Engineer: The target is a gene transfer agent family protein from Rhodovulum: MANPMKGEVDIEACGEQLRLILSFNAIAELEEEAGRTLAEIMTSLKAGSVRTMRLILWAAMRDHRPATTLRQAGAVAEELGPELGPVLGKVIAACGFLAAEDPAPGKPDPAKRSAGTGAASGSDMG

The starting minibinder is: SEAAEEARLVANERRRLGIQDADMAAWLIRSAAEVLVERLEDHRRRGGSGAERRELERLIRRFRRYVRVAMKFFGITEEQTREAVEMVRRAA

Analyst: All structures and binding effects here are computed, not measured.

Engineer: The first trial gives the binder lysine in place of Arg16 and tyrosine in place of Gln20. The arginine grazes target Ile27, Leu38 and Cys95, and the glutamine grazes target Thr43. What happens?

Analyst: The pair is predicted to be neutral and is not kept. Neither new residue holds a contact, so those light touches probably matter little.

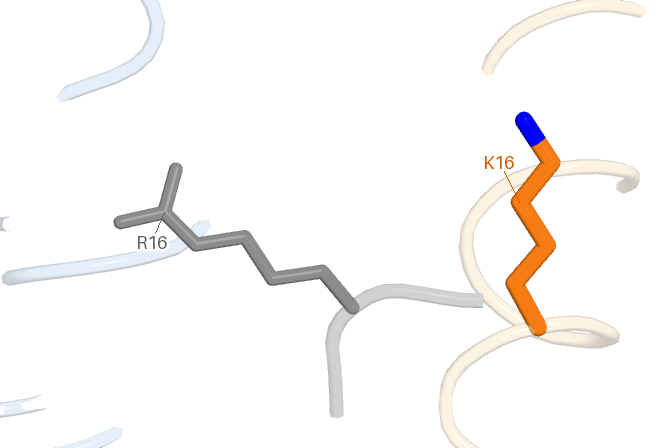
Lysine in place of Arg16, overlaid, with no target residue near enough to draw; close-ups show old side chains gray, new ones orange and target residues blue. Throughout, dashed lines are the polar contacts of just the one model drawn; the description keeps to bonds found in a majority of the models.

Engineer: Next come glycine in place of Asp21, which salt-bridges target Lys46; glutamate in place of Arg46, which has no lasting contact; and valine in place of Glu55, which lies against target Met5 near Glu101.

Analyst: This underperforms badly in silico, with no reliable binding arrangement. Losing the salt bridge may contribute, but the edits cannot be separated.

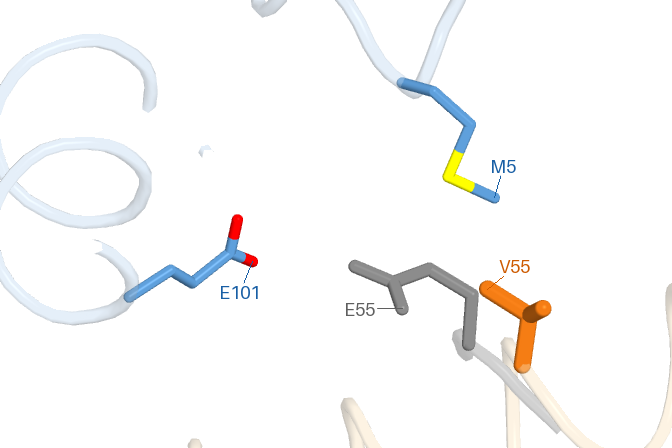
Valine in place of Glu55, overlaid on the earlier pose, with target Met5 and Glu101.

Engineer: What about isoleucine in place of Ala32, glutamine in place of Glu38 and lysine in place of Arg62? The originals respectively touch target Phe97, salt-bridge target Lys90 and hydrogen-bond to target Ala100's backbone.

Analyst: They are expected to reduce affinity sharply, and no dependable pose emerges. Isoleucine may crowd the interface, or lysine may replace arginine's hydrogen bonding poorly.

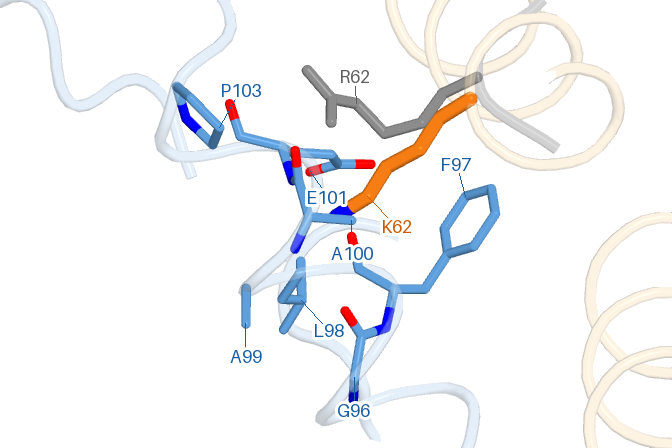
Lysine in place of Arg62, overlaid on the earlier pose, with target Gly96 through Glu101.

Engineer: And threonine in place of Glu52, a helix 3 residue that brushes target Pro4?

Analyst: It is predicted to be neutral, so the starting design stays. Threonine makes no stable contact, suggesting a peripheral position.

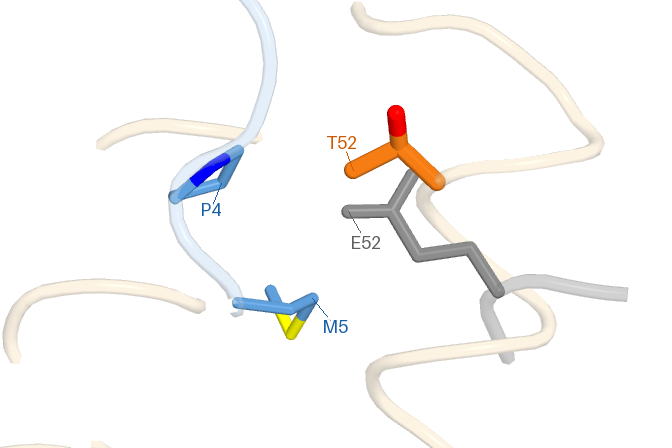
Threonine in place of Glu52, with target Pro4 and Met5.

Engineer: Now tyrosine in place of Gln20, near target Thr43, joins glycine in place of Ser31, which rests on target Gly89.

Analyst: This outperforms the start in silico and becomes the running best. Tyr20 has no lasting contact, while Gly31 skims target Gly89, Lys90 and Ala93. Binder Trp27 gains a hydrogen bond to target Gly85's backbone, and binder Glu34 meets target Lys90. Removing the serine side chain may let the helices settle together, though that edit is not isolated.

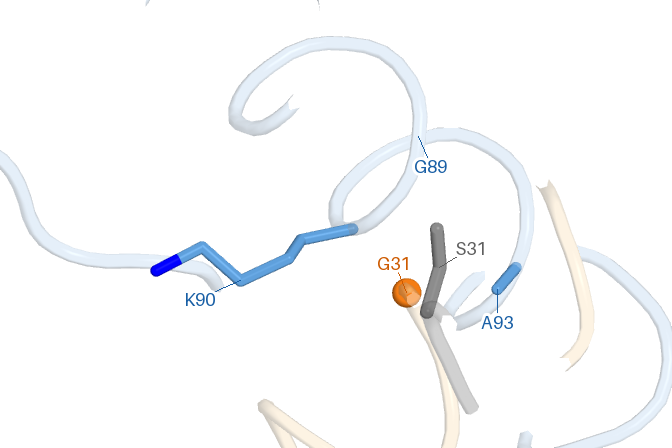
Glycine in place of Ser31, with target Gly89, Lys90 and Ala93.

Engineer: What does phenylalanine in place of Tyr66 do? The tyrosine leans on target Phe97.

Analyst: The edit is predicted to be neutral and is set aside. The ring contact survives, so the hydroxyl seems dispensable in this design.

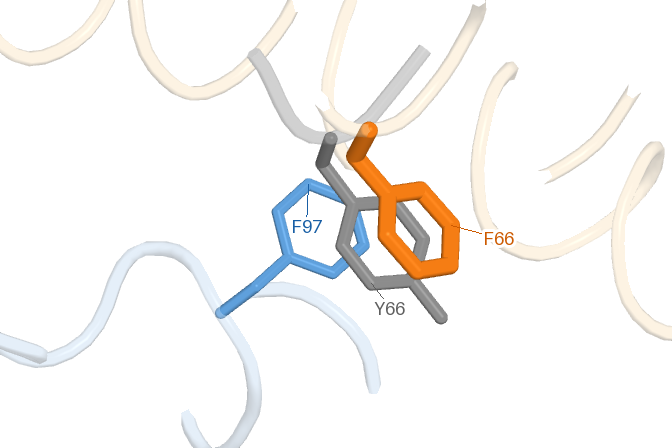
Phenylalanine in place of Tyr66, with target Phe97.

Engineer: Consider glutamate in place of Arg16, now skimming target Leu38, Ala39, Cys95 and Gly96, with tyrosine in place of Phe63, which grazes target Phe97.

Analyst: A large drop in affinity is expected. Tyr63 meets target Phe97, but Glu16 loses contact, the binder shifts, and its Trp27 loses the hydrogen bond. Either the charge reversal or the added hydroxyl could be responsible.

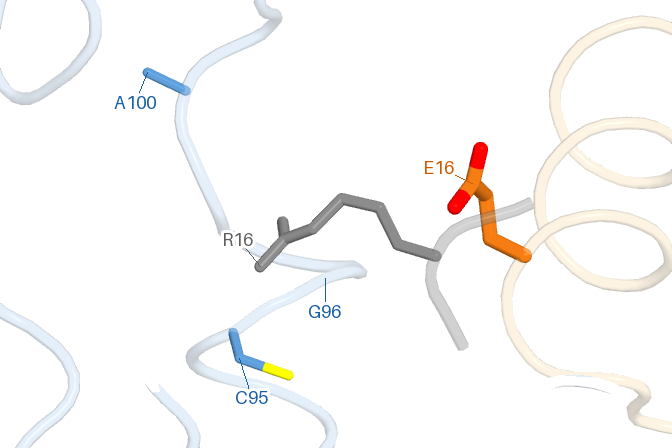
Glutamate in place of Arg16, with target Cys95, Gly96 and Ala100.

Engineer: How about serine in place of Glu38, the salt-bridge partner of target Lys90?

Analyst: It is predicted to be neutral, and the running best stands. Serine makes no contact, so the bridge apparently adds little, perhaps because water competes for those charges.

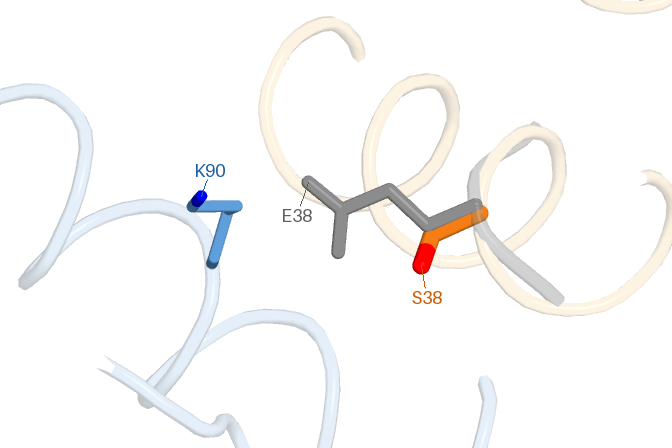
Serine in place of Glu38, with target Lys90.

Engineer: Helix 1 gets phenylalanine in place of Glu13, which only just reaches target Phe97.

Analyst: That is predicted to be beneficial and joins the running best. Phe13 packs against target Phe97, although binder Met24 loses target Met42. An aromatic ring likely covers this nonpolar side chain better than a carboxylate can.

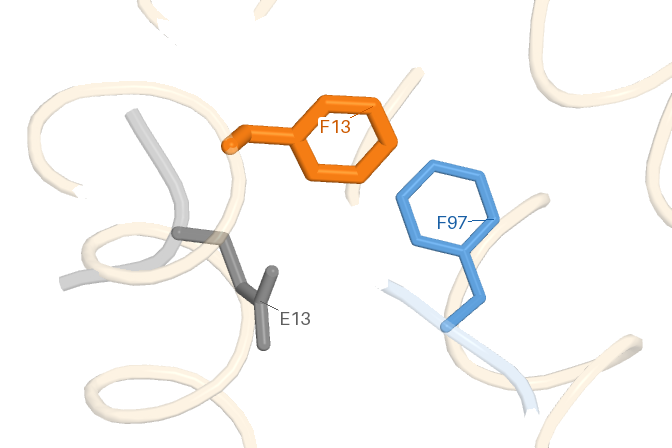
Phenylalanine in place of Glu13, overlaid on the new pose, with target Phe97.

Engineer: Take lysine in place of Arg16, phenylalanine in place of His43 and phenylalanine in place of Tyr66. The arginine brushes target Leu38, Cys95 and Gly96, the histidine has no stable contact, and the tyrosine touches target Phe97.

Analyst: The combination is predicted to be strongly deleterious. The pose moves, Phe66 leaves target Phe97, and binder Leu36 and Leu56 lose target Leu98 and Met5. Weaker nonpolar packing is a plausible cause.

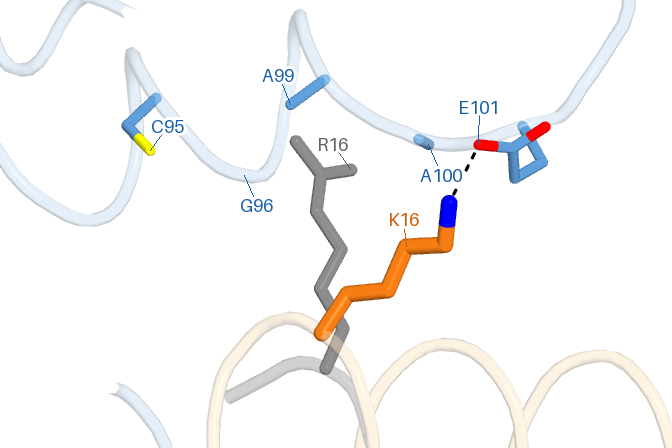
Lysine in place of Arg16, with target Cys95, Gly96 and Ala99 through Glu101.

Engineer: Suppose lysine in place of Arg16 comes with leucine in place of Ile29, which grazes target Phe97, and aspartate in place of Glu78, which has no contact.

Analyst: These are expected to enhance affinity, and all enter the running best. Leu29 packs against target Phe97, Lys16 touches the target only lightly, and Asp78 stays clear. Leucine's different branching may fit the ring better, but the credit belongs to the set.

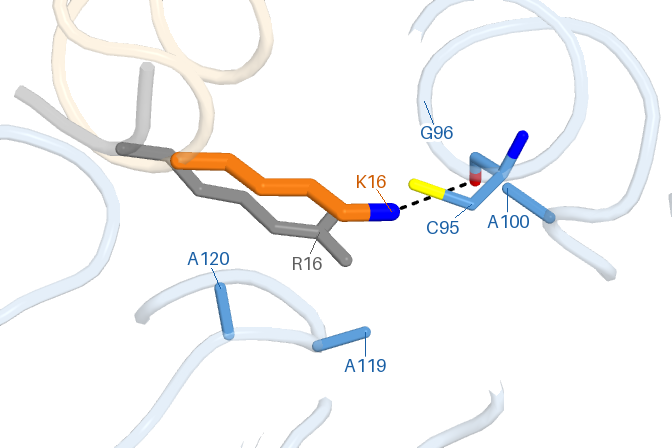
Lysine in place of Arg16, with target Cys95, Gly96 and Ala100.

Engineer: Then there is serine in place of Gly18, a loop residue brushing target Ala39, with arginine in place of Phe73, which makes no target contact.

Analyst: The variant underperforms the running best by a wide margin in silico. The edited positions' contacts are unchanged, yet the binder shifts and its Arg39 loses a hydrogen bond to target Pro4. Either edit might disturb the binder's own fold.

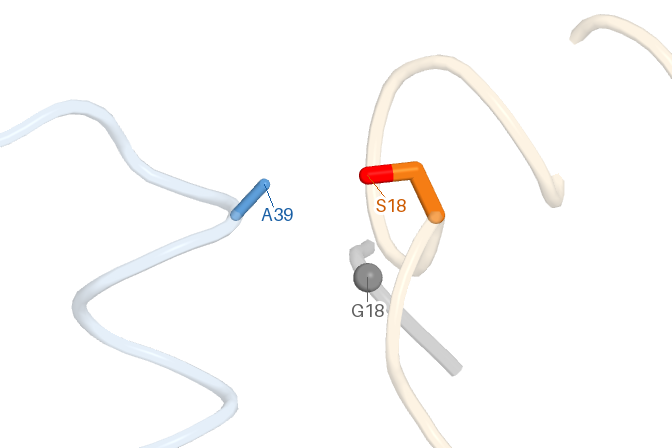
Serine in place of Gly18, with target Ala39.

Engineer: What of phenylalanine in place of Tyr66, beside target Phe97, plus arginine in place of Phe73 and isoleucine in place of Val85, both without target contacts?

Analyst: Affinity is expected to fall steeply. Phe66 keeps its contact, but the pose changes and binder Leu17, Leu28 and Leu29 all lose target Phe97. Arg73 is again a suspect, though never isolated.

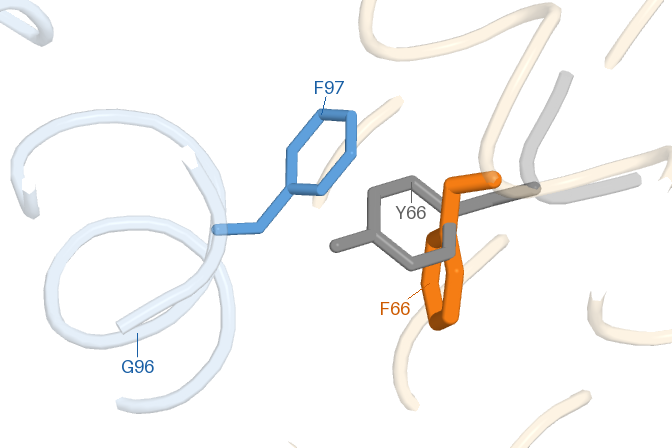
Phenylalanine in place of Tyr66, with target Gly96 and Phe97.

Engineer: And phenylalanine in place of Tyr66 alone, with target Phe97 still its neighbor?

Analyst: This time it is predicted to be deleterious. The ring stays in contact, but binder Phe13 and Leu17 lose target Phe97. The hydroxyl may matter more now that the surrounding residues have changed.

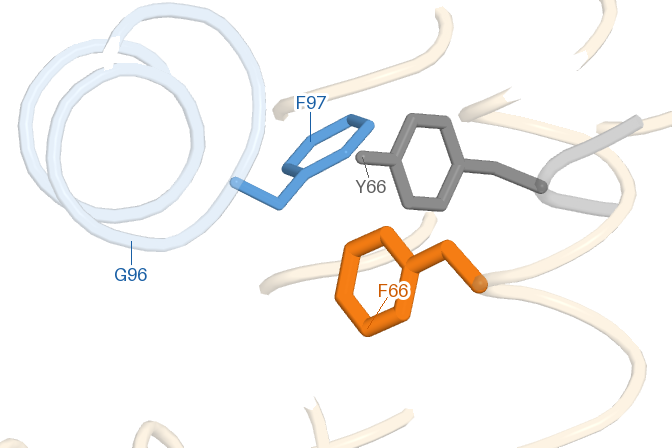
Phenylalanine in place of Tyr66, with target Gly96 and Phe97.

Engineer: Pair that same edit with alanine in place of Arg8, which has no lasting contact.

Analyst: The pair underperforms in silico. Phe66 stays against target Phe97, but the binder moves and its Leu17, Leu28 and Leu29 lose that ring, which likely explains the cost.

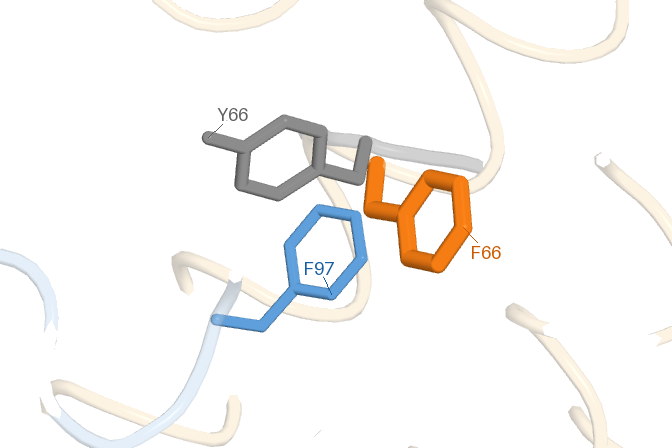
Phenylalanine in place of Tyr66, overlaid on the new pose, with target Phe97.

Engineer: What about leucine in place of Trp27? The tryptophan lies against target Leu45, Gly85, Leu88, Gly89 and Ile92, and hydrogen-bonds to Gly85's backbone.

Analyst: The edit is predicted to be severely deleterious. Leucine holds none of those contacts, and the pose shifts. It is probably too small to span the patch, and its side chain cannot donate a hydrogen bond.

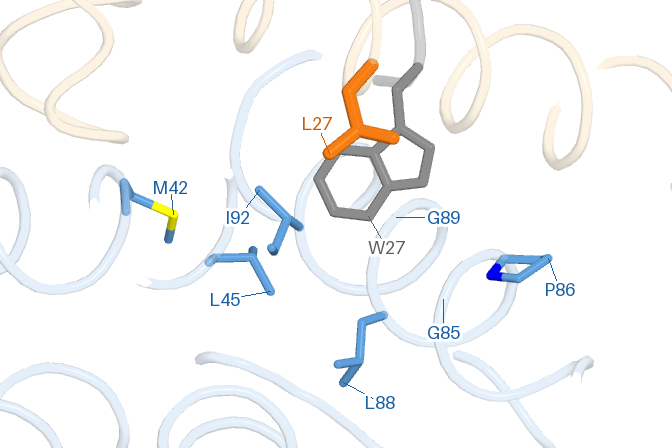
Leucine in place of Trp27, with target Leu45, Gly85, Leu88, Gly89 and Ile92.

Engineer: Another trial combines phenylalanine in place of Tyr66, at target Phe97, with proline in place of Ala84, which has no target contact.

Analyst: Reduced affinity is expected. Binder Phe66 and Leu29 both lose target Phe97. Proline could also distort helix 4, but its share is unknown.

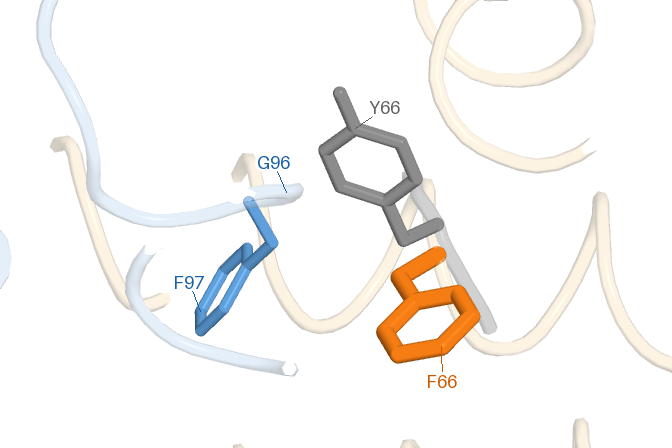
Phenylalanine in place of Tyr66, with target Gly96 and Phe97.

Engineer: Now take glutamine in place of Ile19, aspartate in place of Glu38 and lysine in place of Arg39. The originals respectively graze target Met42, salt-bridge target Lys90, and hydrogen-bond to the backbone of target Pro4 and Glu8.

Analyst: This underperforms heavily in silico. Asp38 keeps the bridge, but Gln19 has no contact and Lys39 hydrogen-bonds only to target Glu8. Binder Asn12 also loses its bond to target Gly96. Lysine may bridge backbone carbonyls less well than arginine, though any of the edits could contribute.

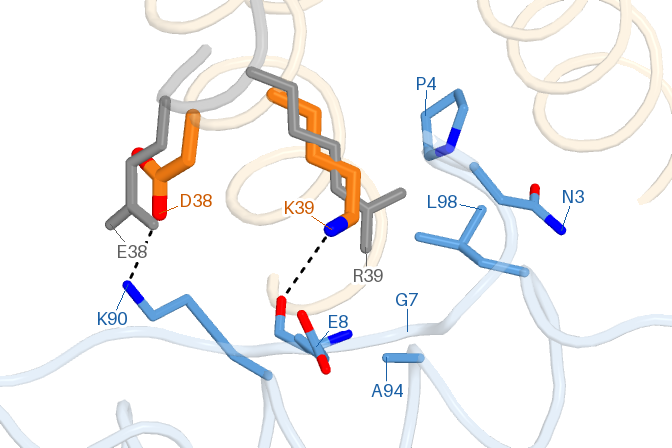
Lysine in place of Arg39 and aspartate in place of Glu38, with target Pro4, Glu8 and Lys90.

Engineer: Which design is best overall?

Analyst: The one carrying Phe13, Lys16, Tyr20, Leu29, Gly31 and Asp78, which far outperforms the start in silico: SEAAEEARLVANFRRKLGIYDADMAAWLLRGAAEVLVERLEDHRRRGGSGAERRELERLIRRFRRYVRVAMKFFGITDEQTREAVEMVRRAA

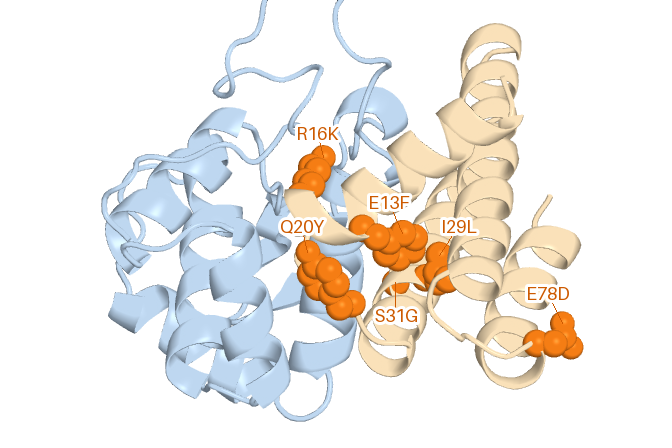
The final complex, target pale blue and binder pale orange, with side chains that differ from the start as orange spheres.

Engineer: What does this target want from a binder?

Analyst: The predictions favor a large aromatic hydrogen-bond donor at binder position 27, covering target Leu45, Leu88 and Ile92 while bonding to Gly85. They also favor enclosing target Phe97 with binder Phe13, Leu17, Leu28, Leu29 and Tyr66. The evidence is clearest for Trp27, Phe13 and Tyr66, each edited alone.

With less certainty, they favor glycine at binder position 31, arginines at 39 and 62 for bonding to target backbone, and Asp21 opposite target Lys46. Binder positions 38 and 52 appear to tolerate small polar residues.

The predictions argue against shrinking binder Trp27, removing Tyr66's hydroxyl in the final design, or loosening the packing around target Phe97. Arginine at binder position 73 and proline at 84 also warrant caution, although both appear only alongside other edits.